# DUF2190 family protein from Dethiosulfovibrio: antibody Fv interface notes

Target, DUF2190 family protein (possibly one domain of it): MRTYVEIGGRMDYTPTEDVSVDDVVVLGGRIGVATTDIPAGKMGVLAVVGVFRLPAVTGTAFAPGEALYWDASAGSLTRDGTGNKPLAGYAWTPKVASANFGEVKID

Starting antibody Fv, HC variable domain then LC variable domain: VH: EVQLVESGGGLVQPGGSLRLSCAASGFQIAGFAIHWVRQAPGKGLEWVAVVRPLRDTTNYADSVKGRFTISADTSKNTAYLQMNSLRAEDTAVYYCSRRLGQESQALGYWGQGTLVTVSS VL: DIQMTQSPSSLSASVGDRVTITCRASQDIGNRLAWYQQKPGKAPKLLIYSATTLQSGVPSRFSGSRSGTDFTLTISSLQPEDFATYYCQQQDISTYLATFGQGTKVEIK

Here is the predicted structure of the unmutated complex.
């Protein structure tokens, strides 16, 4: 197979600024999660597939399968994709409105 | 928008204890490192401690290790600094601060500070 | 441990002067340096991060530069509102340690 490269669950990433482990990293229209601390200019690894428990907006419930976006300024998941927020993925489990974390399937 | 409000400062005797609070609004503290920085009267800035609430990761300046404990309650969107065995040299305005974010680890957001006075 | 040596400790300058403040790191820190301005009774304000990047809303008369372990904050034409104390800060990702320089007080005269 000449077009296959890899499974695609993880991605090499060289940041321009320091990245800490478990940071959400915006990758254009999507996100990844840092698996280690990655110093600026050094190659590290992002997880780009999987289910992650991330901070989430309060006051809004998530139903499984809803599209979730990453609000980088608020450091949280939201259903509100306005303002060109990257797609984080889709809600994996329900989130009640008062909860401040949600589970998202990143692809 | 992003706001940090410190509280809990006051007058305390040497050897005493005090707990500072840093109430955050406009963002989820779980997504950011939160720092405490202090400034003694007429002196420069001194970094004190950091917490990453998501991993409960902490670190401290040598001058406060073993005496101070930083923590966070993400359900209240609030960070805390527990200060024990206070000394006169701990007298300062204490600021809480948040990093910019993905752009940098630099401290882009600051509260107005709360004064702690340690004297007999 | 990384030490930040900031100089001068104070300076006096006239409105319109070019002002230069330096910080030297005791070892290589890359571009992991920020500059802050603090006015009396106020919290510090971030001016420059990553040694040379100007924070949003900061006037273009402020600039930062790096030569090895020597870092410079320059105010190209000092204004009355620039009367303040300036701090450099080293930023360490792995420990989150933040080492400040001792500060430079800029007085207008």
């Amino acid at each position: 197979m000449r077009t296959y490269v890899e499974i695609g669950g993880r991605m090499d990433y060289t940041p321009t600024e320091d990245v800490s482990v478990d940071d959400v990293v915006v990758l254009g229209g999507r996100i990844g999660v840092a698996t280690t601390d990655i110093p600026a200019g050094k190659m590290g690894v992002l997880a780009v597939v999987g289910v992650f428990r991330l901070p989430a907006v309060t006051g809004t419930a998530f139903a499984p399968g809803e599209a979730l976006y990453w609000d980088a300024s608020a450091g949280s998941l939201t259903r509100d994709g306005t303002g060109n927020k990257p797609l984080a993925g889709y809600a994996w489990t329900p989130k009640v409105a008062s909860a401040n974390f949600g589970e998202v399937k990143i692809d | 928008e992003v706001q940090l409000v410190e509280s809990g400062g006051g007058l305390v005797q040497p050897g005493g204890s005090l707990r500072l609070s840093c109430a955050a609004s406009g963002f989820q503290i779980a997504g950011f490192a939160i720092h405490w920085v202090r400034q003694a009267p007429g002196k420069g800035l001194e970094w004190v401690a950091v917490v990453r609430p998501l991993r409960d990761t902490t670190n401290y300046a040598d001058s406060v290790k073993g005496r101070f404990t930083i923590s966070a309650d993400t359900s209240k969107n609030t960070a805390y600094l527990q200060m024990n065995s206070l000394r006169a040299e701990d007298t300062a305005v204490y600021y809480c601060s948040r990093r910019l974010g993905q752009e940098s680890q630099a401290l882009g957001y600051w509260g107005q500070g709360t004064l702690v006075t340690v004297s007999s | 441990d990384i030490q930040m040596t900031q100089s001068p400790s104070s300076l006096s300058a006239s409105v319109g002067d070019r002002v230069t403040i330096t910080c030297r790191a005791s070892q290589d820190i890359g571009n992991r340096l920020a500059w802050y301005q603090q006015k009396p009774g106020k919290a510090p304000k971030l001016l420059i991060y990553s040694a040379t990047t100007l924070q949003s809303g900061v006037p273009s008369r402020f600039s930062g530069s790096r030569s090895g372990t020597d870092f410079t904050l320059t105010i190209s034409s000092l204004q009355p509102e620039d009367f303040a104390t300036y701090y450099c800060q080293q930023q360490d990702i792995s420990t989150y340690l933040a080492t400040f320089g001792q500060g430079t007080k800029v007085e207008i005269k």

## The site

Every structure and outcome on this page is computed, none was measured, and any of them could be wrong. Residues are numbered sequentially along each chain. HC and LC mark the antibody's residues; all others are called the target's.

The site mixes acidic loops with small greasy patches. The target's E17, D18, D22 and D23 supply negative charge, with D37 nearby. V19, V21, V24 and V25 form one greasy stretch, and P55, W70, A74 and F101 offer further surfaces.

In the starting design, three arginines met the acids: HC R52 and HC R99 both formed salt bridges with D23, and HC R55 with D22. LC R32 paired with D18. In CDR-H1, HC F27 and HC F32 lay against A74, while HC Q28 bonded to the backbone of A56. On the light chain, S50 hydrogen-bonded to E17, I93 touched D18 and V19, and Y96 reached S20.

Each trial below was built on the template, meaning the best-ranked design up to that point.

## Trial 1: HC S104R and LC Y49R

This trial paired HC S104R, in CDR-H3, with LC Y49R, a framework position just before CDR-L2. It came out ahead of the starting design in the prediction, and both replacements entered the template. Neither original side chain had a lasting contact with the target. Both arginines formed salt bridges with the target's E17, and LC R49 also lay against it. Opposite charge probably accounts for much of the gain, though the two replacements were never separated.

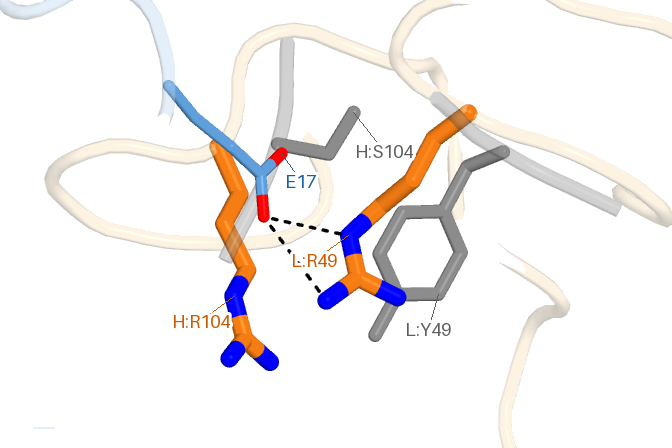
HC S104R and LC Y49R near the target's E17, with old side chains in gray, new ones in orange and target residues in blue. Dashes in these pictures mark polar contacts in a single prediction; a bond that most other predictions lack is treated as absent in the text.

## Trial 2: LC I93F and LC Y96G

Both replacements, LC I93F and LC Y96G, fell in CDR-L3. The pair came out ahead in the prediction and was carried forward. I93 had touched the target's D18, D37 and P39; F93 covered those and also reached V19, S20 and I38. At position 96, the tyrosine's hydrogen bond and packing at S20 vanished, since glycine has no side chain to replace them. The broader aromatic surface at 93 may have outweighed that loss, but the trial cannot show what each replacement contributed.

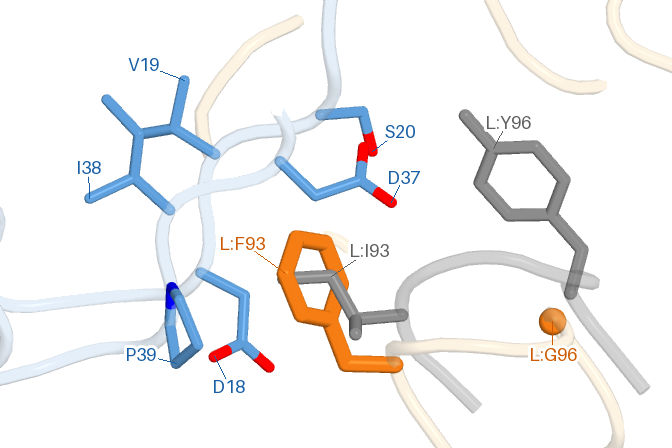
LC I93F and LC Y96G beside the target's D18, V19, S20, D37, I38 and P39.

## Trial 3: HC R52Y and LC F93Y

HC R52Y in CDR-H2 was tried with LC F93Y in CDR-L3. The pair came out behind in the prediction, so the template stood. HC R52 had bridged the target's D23 and bonded to the backbone of V21; Y52 made only a faint contact with S20. LC Y93 kept D18 but lost F93's other neighbors. HC R55 also gave up its salt bridge with D22. A neutral tyrosine cannot replace arginine's charge beside these acids, which is a likely part of the deficit.

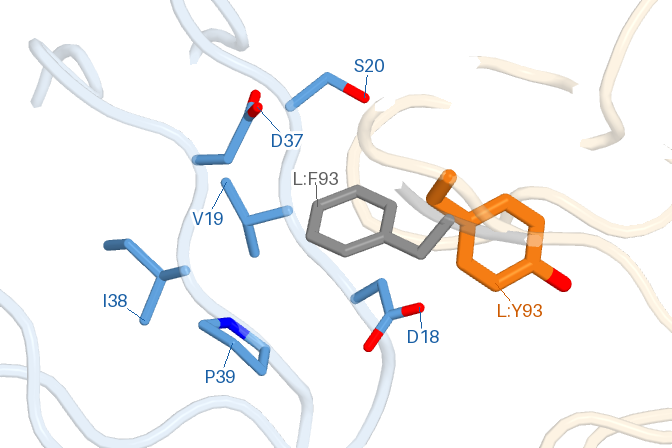
LC F93Y among the target's D18, V19, S20, D37, I38 and P39.

## Trial 4: HC F32G and LC F93Y

The same LC F93Y returned, this time with HC F32G in CDR-H1. The design fell far behind in the prediction, and neither replacement was kept. HC F32 had rested on the target's A74 and G75, and glycine left that spot empty. LC Y93 held on to D18 and P39 only. The likeliest reason is lost packing at both positions, with no way to divide the blame.

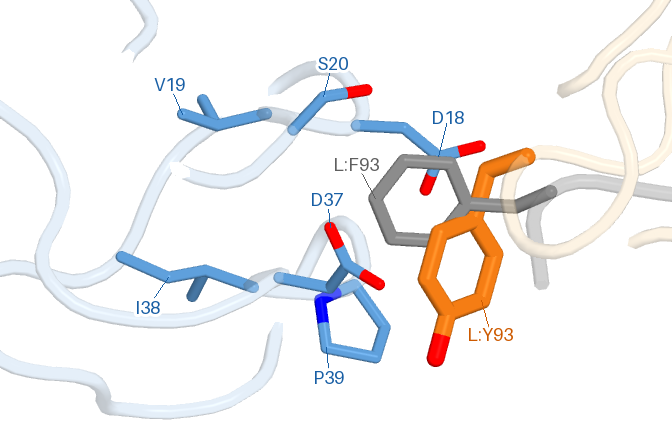
LC F93Y, as modelled in this trial, with the target's D18, V19, S20, D37, I38 and P39.

## Trial 5: HC R52K and LC R32Y

Here HC R52K, in CDR-H2, joined LC R32Y, in CDR-L1. The prediction put the pair far behind, and the template was unchanged. In the template, HC R52 bridged the target's D23 and LC R32 bridged D18. Neither new side chain could be placed reliably in the model, so its contacts say little about the result. Tyrosine does remove the charge that faced D18, a plausible cost. Lysine keeps its charge, so charge alone would not explain a penalty at 52.

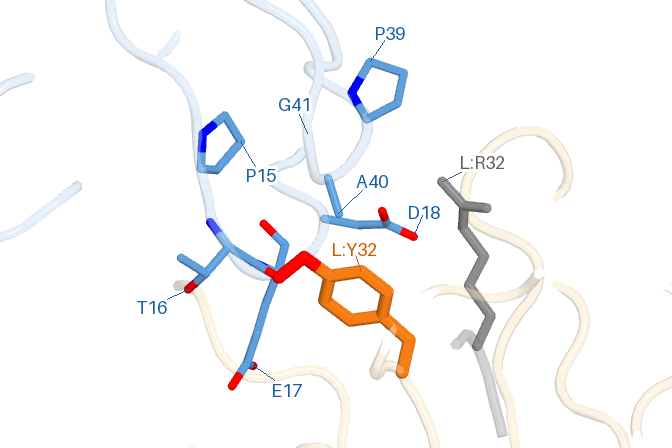
LC R32Y near the target's P15, T16, E17, D18, P39, A40 and G41.

## Trial 6: HC Q105H and LC F93M

HC Q105H, in CDR-H3, was combined with LC F93M, in CDR-L3. Together they came out far behind in the prediction and were dropped. The side chain of HC Q105 had hydrogen-bonded to the target's D18 backbone and to S20; H105 kept no lasting contact. LC M93 still touched D18 and P39 but lost V19, S20, D37 and I38. The fall probably reflects lost polar contacts on one chain and lost packing on the other.

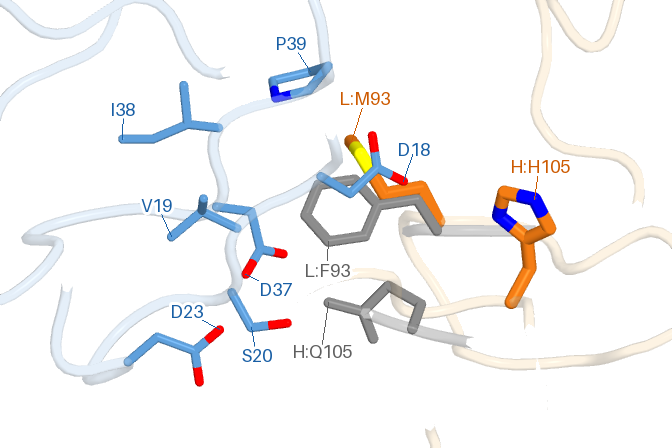
HC Q105H and LC F93M around the target's D18, V19, S20, D23, D37, I38 and P39.

## Trial 7: HC F32M and LC R49Q

This trial set HC F32M beside LC R49Q. It ended far behind the template in the prediction, and the template stayed as it was. HC F32 had packed against the target's A74 and G75, whereas M32 only grazed the A72 to G75 stretch. LC Q49 kept a hydrogen bond to E17 but not the salt bridge. Glutamine is neutral, so weaker pairing with E17 is one likely factor, alongside the thinner packing at 32.

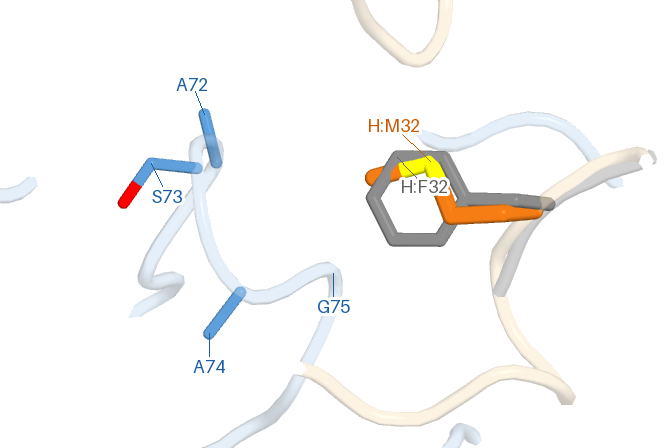
HC F32M by the target's A72, S73, A74 and G75.

## Trial 8: HC F32V and HC L54F

Two heavy-chain loops changed together: HC F32V in CDR-H1 and HC L54F in CDR-H2. The prediction placed the pair far behind, so neither was adopted. V32 lost the contacts with the target's A74 and G75. F54, by contrast, gained neighbors, touching D22, R53 and P55 as well as F101. HC Q28 lost its bond to the A56 backbone. Valine's smaller, non-aromatic side chain may have left a gap that the extra packing at 54 did not offset.

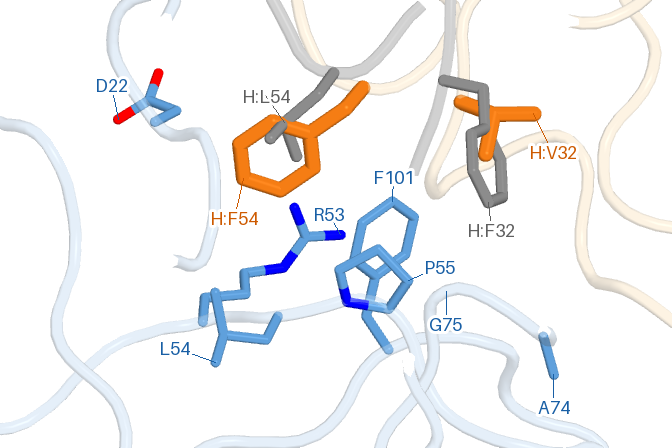
HC F32V and HC L54F with the target's D22, R53, L54, P55, A74, G75 and F101.

## Trial 9: HC F27P and LC R49S

HC F27P, in CDR-H1, was tested with LC R49S. The result was far behind in the prediction, and the template held. P27 still rested on the target's A74, but neighboring HC Q28 lost its backbone-to-backbone hydrogen bond with that residue. LC S49 made no lasting contact, ending the salt bridge with E17. Serine is short and uncharged, so the lost pairing with E17 is a reasonable partial explanation; proline's share is unknown.

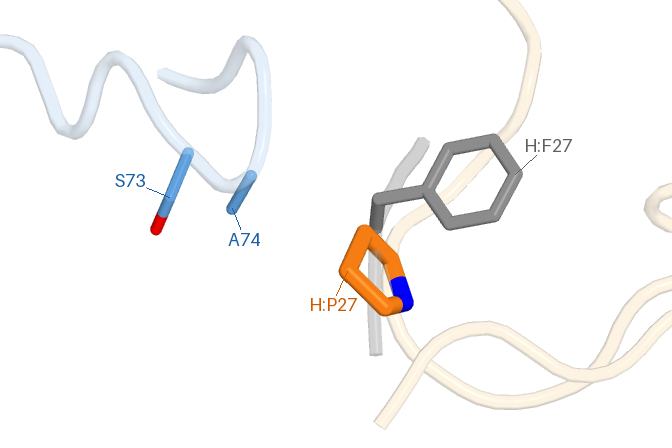
HC F27P next to the target's S73 and A74.

## Trial 10: HC R99Y and HC Q105Y

Both replacements, HC R99Y and HC Q105Y, lay in CDR-H3. They came out far behind in the prediction and were not kept. HC R99 had bridged the target's D23, while HC Q105 had bonded to S20 and the D18 backbone. The model gave neither tyrosine a dependable position. Loss of the positive charge facing D23 is a likely contributor, but the uncertain placement limits any further reading.

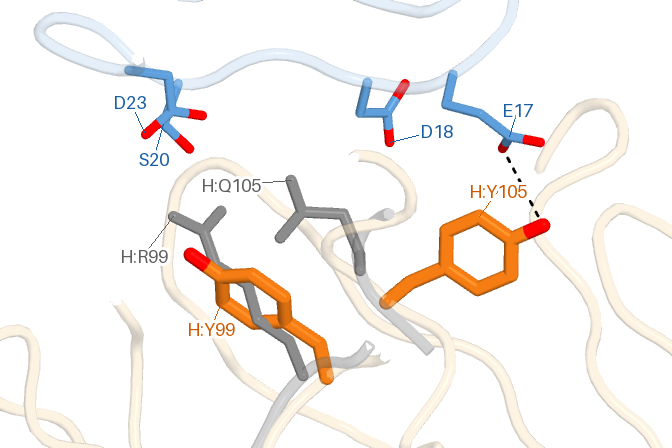
HC R99Y and HC Q105Y near the target's E17, D18, S20 and D23.

## Trial 11: HC E103L and HC Q105H

HC E103L was tried with a second use of HC Q105H, again within CDR-H3. The pair came out behind in the prediction, leaving the template in place. E103 had touched the target's V25; L103 moved to V19 and D23. This time H105 kept its hydrogen bond to S20 and lay against D18, but lost the bond to the D18 backbone. Around E17, LC S50 lost its hydrogen bond and LC R49 its packing. These scattered losses fit the result without singling out a cause.

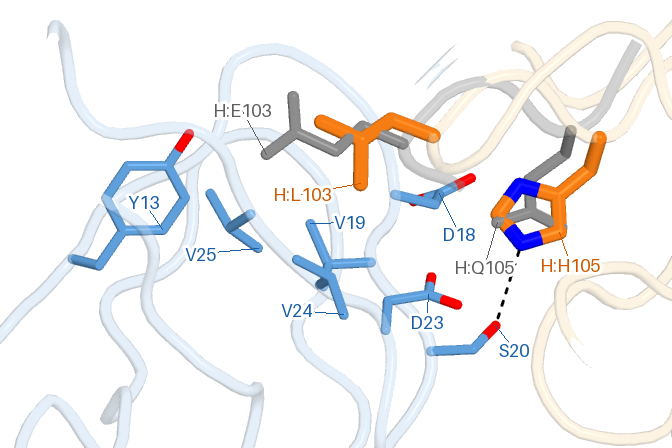
HC E103L and HC Q105H with the target's Y13, D18, V19, S20, D23, V24 and V25.

## Trial 12: HC F27T and HC G31L

Both changes, HC F27T and HC G31L, sat in CDR-H1. The pair came out ahead in the prediction and joined the template. T27 still lay against the target's A74 and added a side-chain hydrogen bond to its backbone. G31 had barely met P55 and G75; L31 settled on P55 and W70. Elsewhere, HC R52 exchanged its D23 salt bridge for one with D37. Leucine's greasy surface suits P55 and W70, a probable source of gain, though threonine's contribution was not isolated.

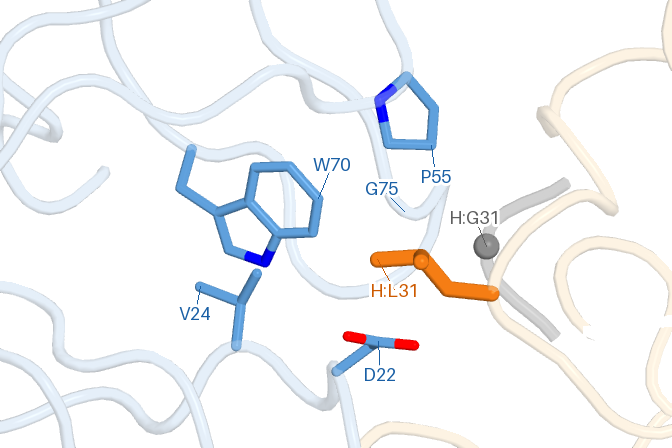
HC G31L near the target's D22, V24, P55, W70 and G75.

## Trial 13: HC E103N and LC F93H

HC E103N, in CDR-H3, accompanied LC F93H, in CDR-L3. Their design fell far behind in the prediction, so the template did not change. In this template, HC E103 hydrogen-bonded to the target's Y13, packed on Y13, V19 and V25, and used its own backbone to bond to D23. N103 kept only V19, and LC H93 held no lasting contact. Asparagine is shorter than glutamate, which may explain the lost reach to Y13. Salt bridges from HC R52 and HC R55 disappeared too.

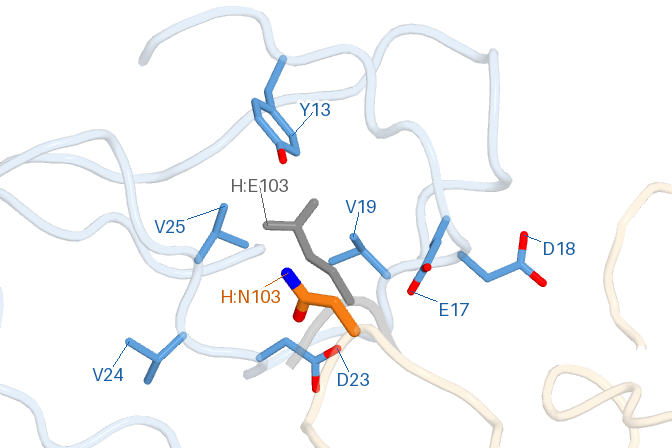
HC E103N among the target's Y13, E17, D18, V19, D23, V24 and V25.

## Trial 14: HC R99K and LC R49Y

HC R99K was paired with LC R49Y, which restored the starting residue at 49. This came out behind in the prediction, and both replacements were set aside. K99 preserved the salt bridge with the target's D23, so that contact does not explain the drop. LC Y49 still touched E17 but could not form a salt bridge. HC Q102 also lost W70 and its bond to the A72 backbone. The missing charge at 49 is a likely part of the cause.

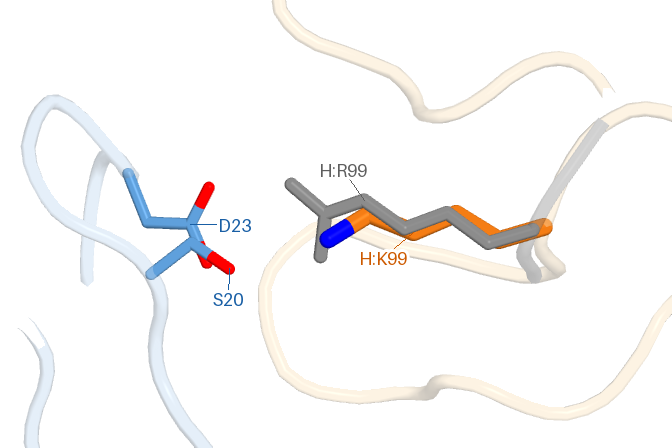
HC R99K close to the target's S20 and D23.

## Trial 15: LC R32W and LC F93L

Two light-chain loops changed: CDR-L1 through LC R32W and CDR-L3 through LC F93L. The pair came out far behind in the prediction, and the template remained. LC R32 had bridged the target's D18; W32 instead lay against T16, E17 and A40. LC L93 kept D18 but lost V19, S20, D37 and P39. Tryptophan added bulk without the charge D18 had been paired with, which probably hurt, as did the smaller contact surface at 93.

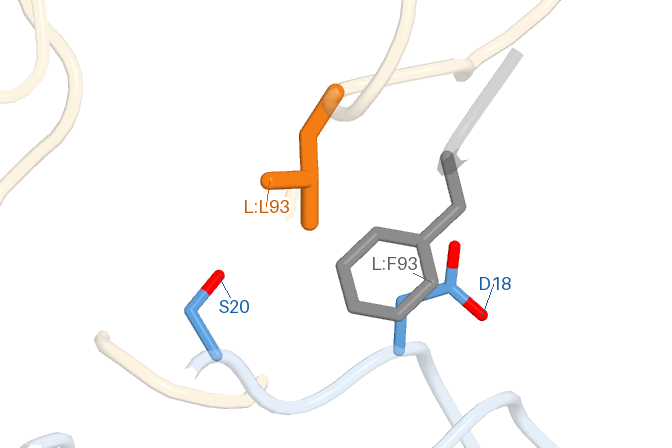
LC F93L near the target's D18 and S20, with the old binder laid onto the new pose.

## Trial 16: LC R49Y and LC F93L

LC R49Y and LC F93L, each seen before with another partner, were now combined. The design came out far behind in the prediction, and the template was retained. Y49 touched the target's E17 without a salt bridge, while L93 kept only D18 and P39. Leucine is greasy but smaller than phenylalanine and not aromatic, so reduced coverage is a fair inference, together with the lost charge at 49.

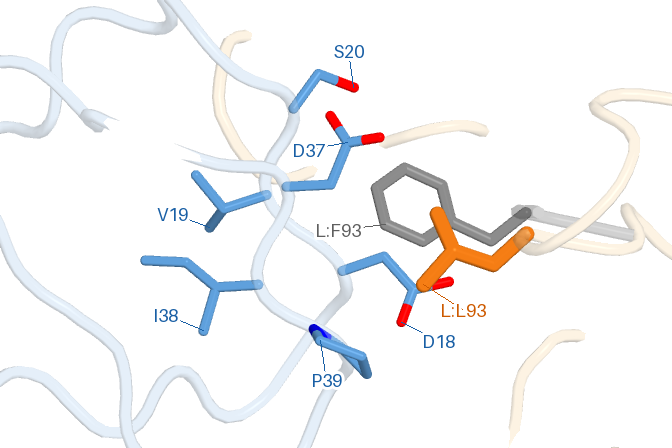
LC F93L beside the target's D18, V19, S20, D37, I38 and P39.

## The final design

The best-ranked design was therefore the template from trial 12, carrying HC F27T, G31L and S104R with LC Y49R, I93F and Y96G. It came out far ahead of the starting design in the prediction.

Final antibody Fv, HC then LC: VH: EVQLVESGGGLVQPGGSLRLSCAASGTQIALFAIHWVRQAPGKGLEWVAVVRPLRDTTNYADSVKGRFTISADTSKNTAYLQMNSLRAEDTAVYYCSRRLGQERQALGYWGQGTLVTVSS VL: DIQMTQSPSSLSASVGDRVTITCRASQDIGNRLAWYQQKPGKAPKLLIRSATTLQSGVPSRFSGSRSGTDFTLTISSLQPEDFATYYCQQQDFSTGLATFGQGTKVEIK

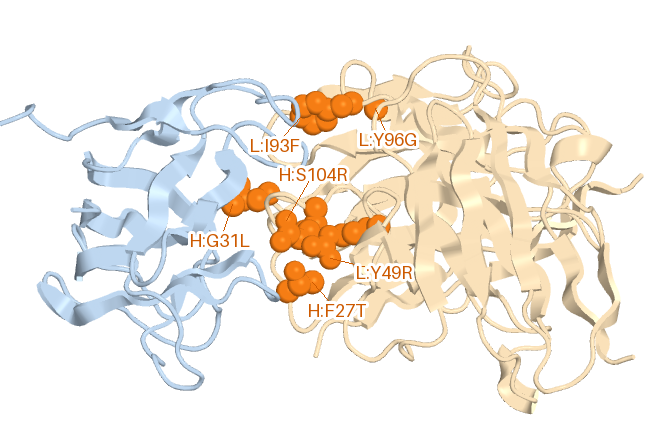
The whole final complex, with the target in pale blue, the binder in pale orange and the side chains that differ from the start as orange spheres.

## What this target wants from a binder

The predictions favored arginines facing the target's acidic loops. HC R104 and LC R49 met E17, LC R32 met D18, HC R99 met D23, HC R55 met D22, and HC R52 met D23 or D37. Every neutral replacement tried at HC 52, HC 99, LC 32 or LC 49 belonged to a pair that came out behind. Lysine at HC 52 or HC 99 did not rescue its pair either, so arginine looks the safer choice there, though partner changes blur the point.

LC 93 favored a broad aromatic side chain without added polarity. Phenylalanine spanned D18 to P39, and pairs carrying tyrosine, histidine, methionine or leucine all came out behind. HC 32 likewise favored phenylalanine against A74 and G75: glycine, methionine and valine each appeared in designs that fell far behind. HC 31 favored leucine over P55 and W70, while threonine at HC 27 suited A74.

In CDR-H3, the predictions favored keeping glutamine at HC 105 for S20 and the D18 backbone, and glutamate at HC 103 for Y13 and the nearby valines. What to avoid is removing positive charge near the acids, shrinking the aromatics at HC 32 and LC 93, or judging a replacement by contact gains alone, as the pair with HC L54F showed. Because every trial changed two positions, these preferences are best tested next as single replacements.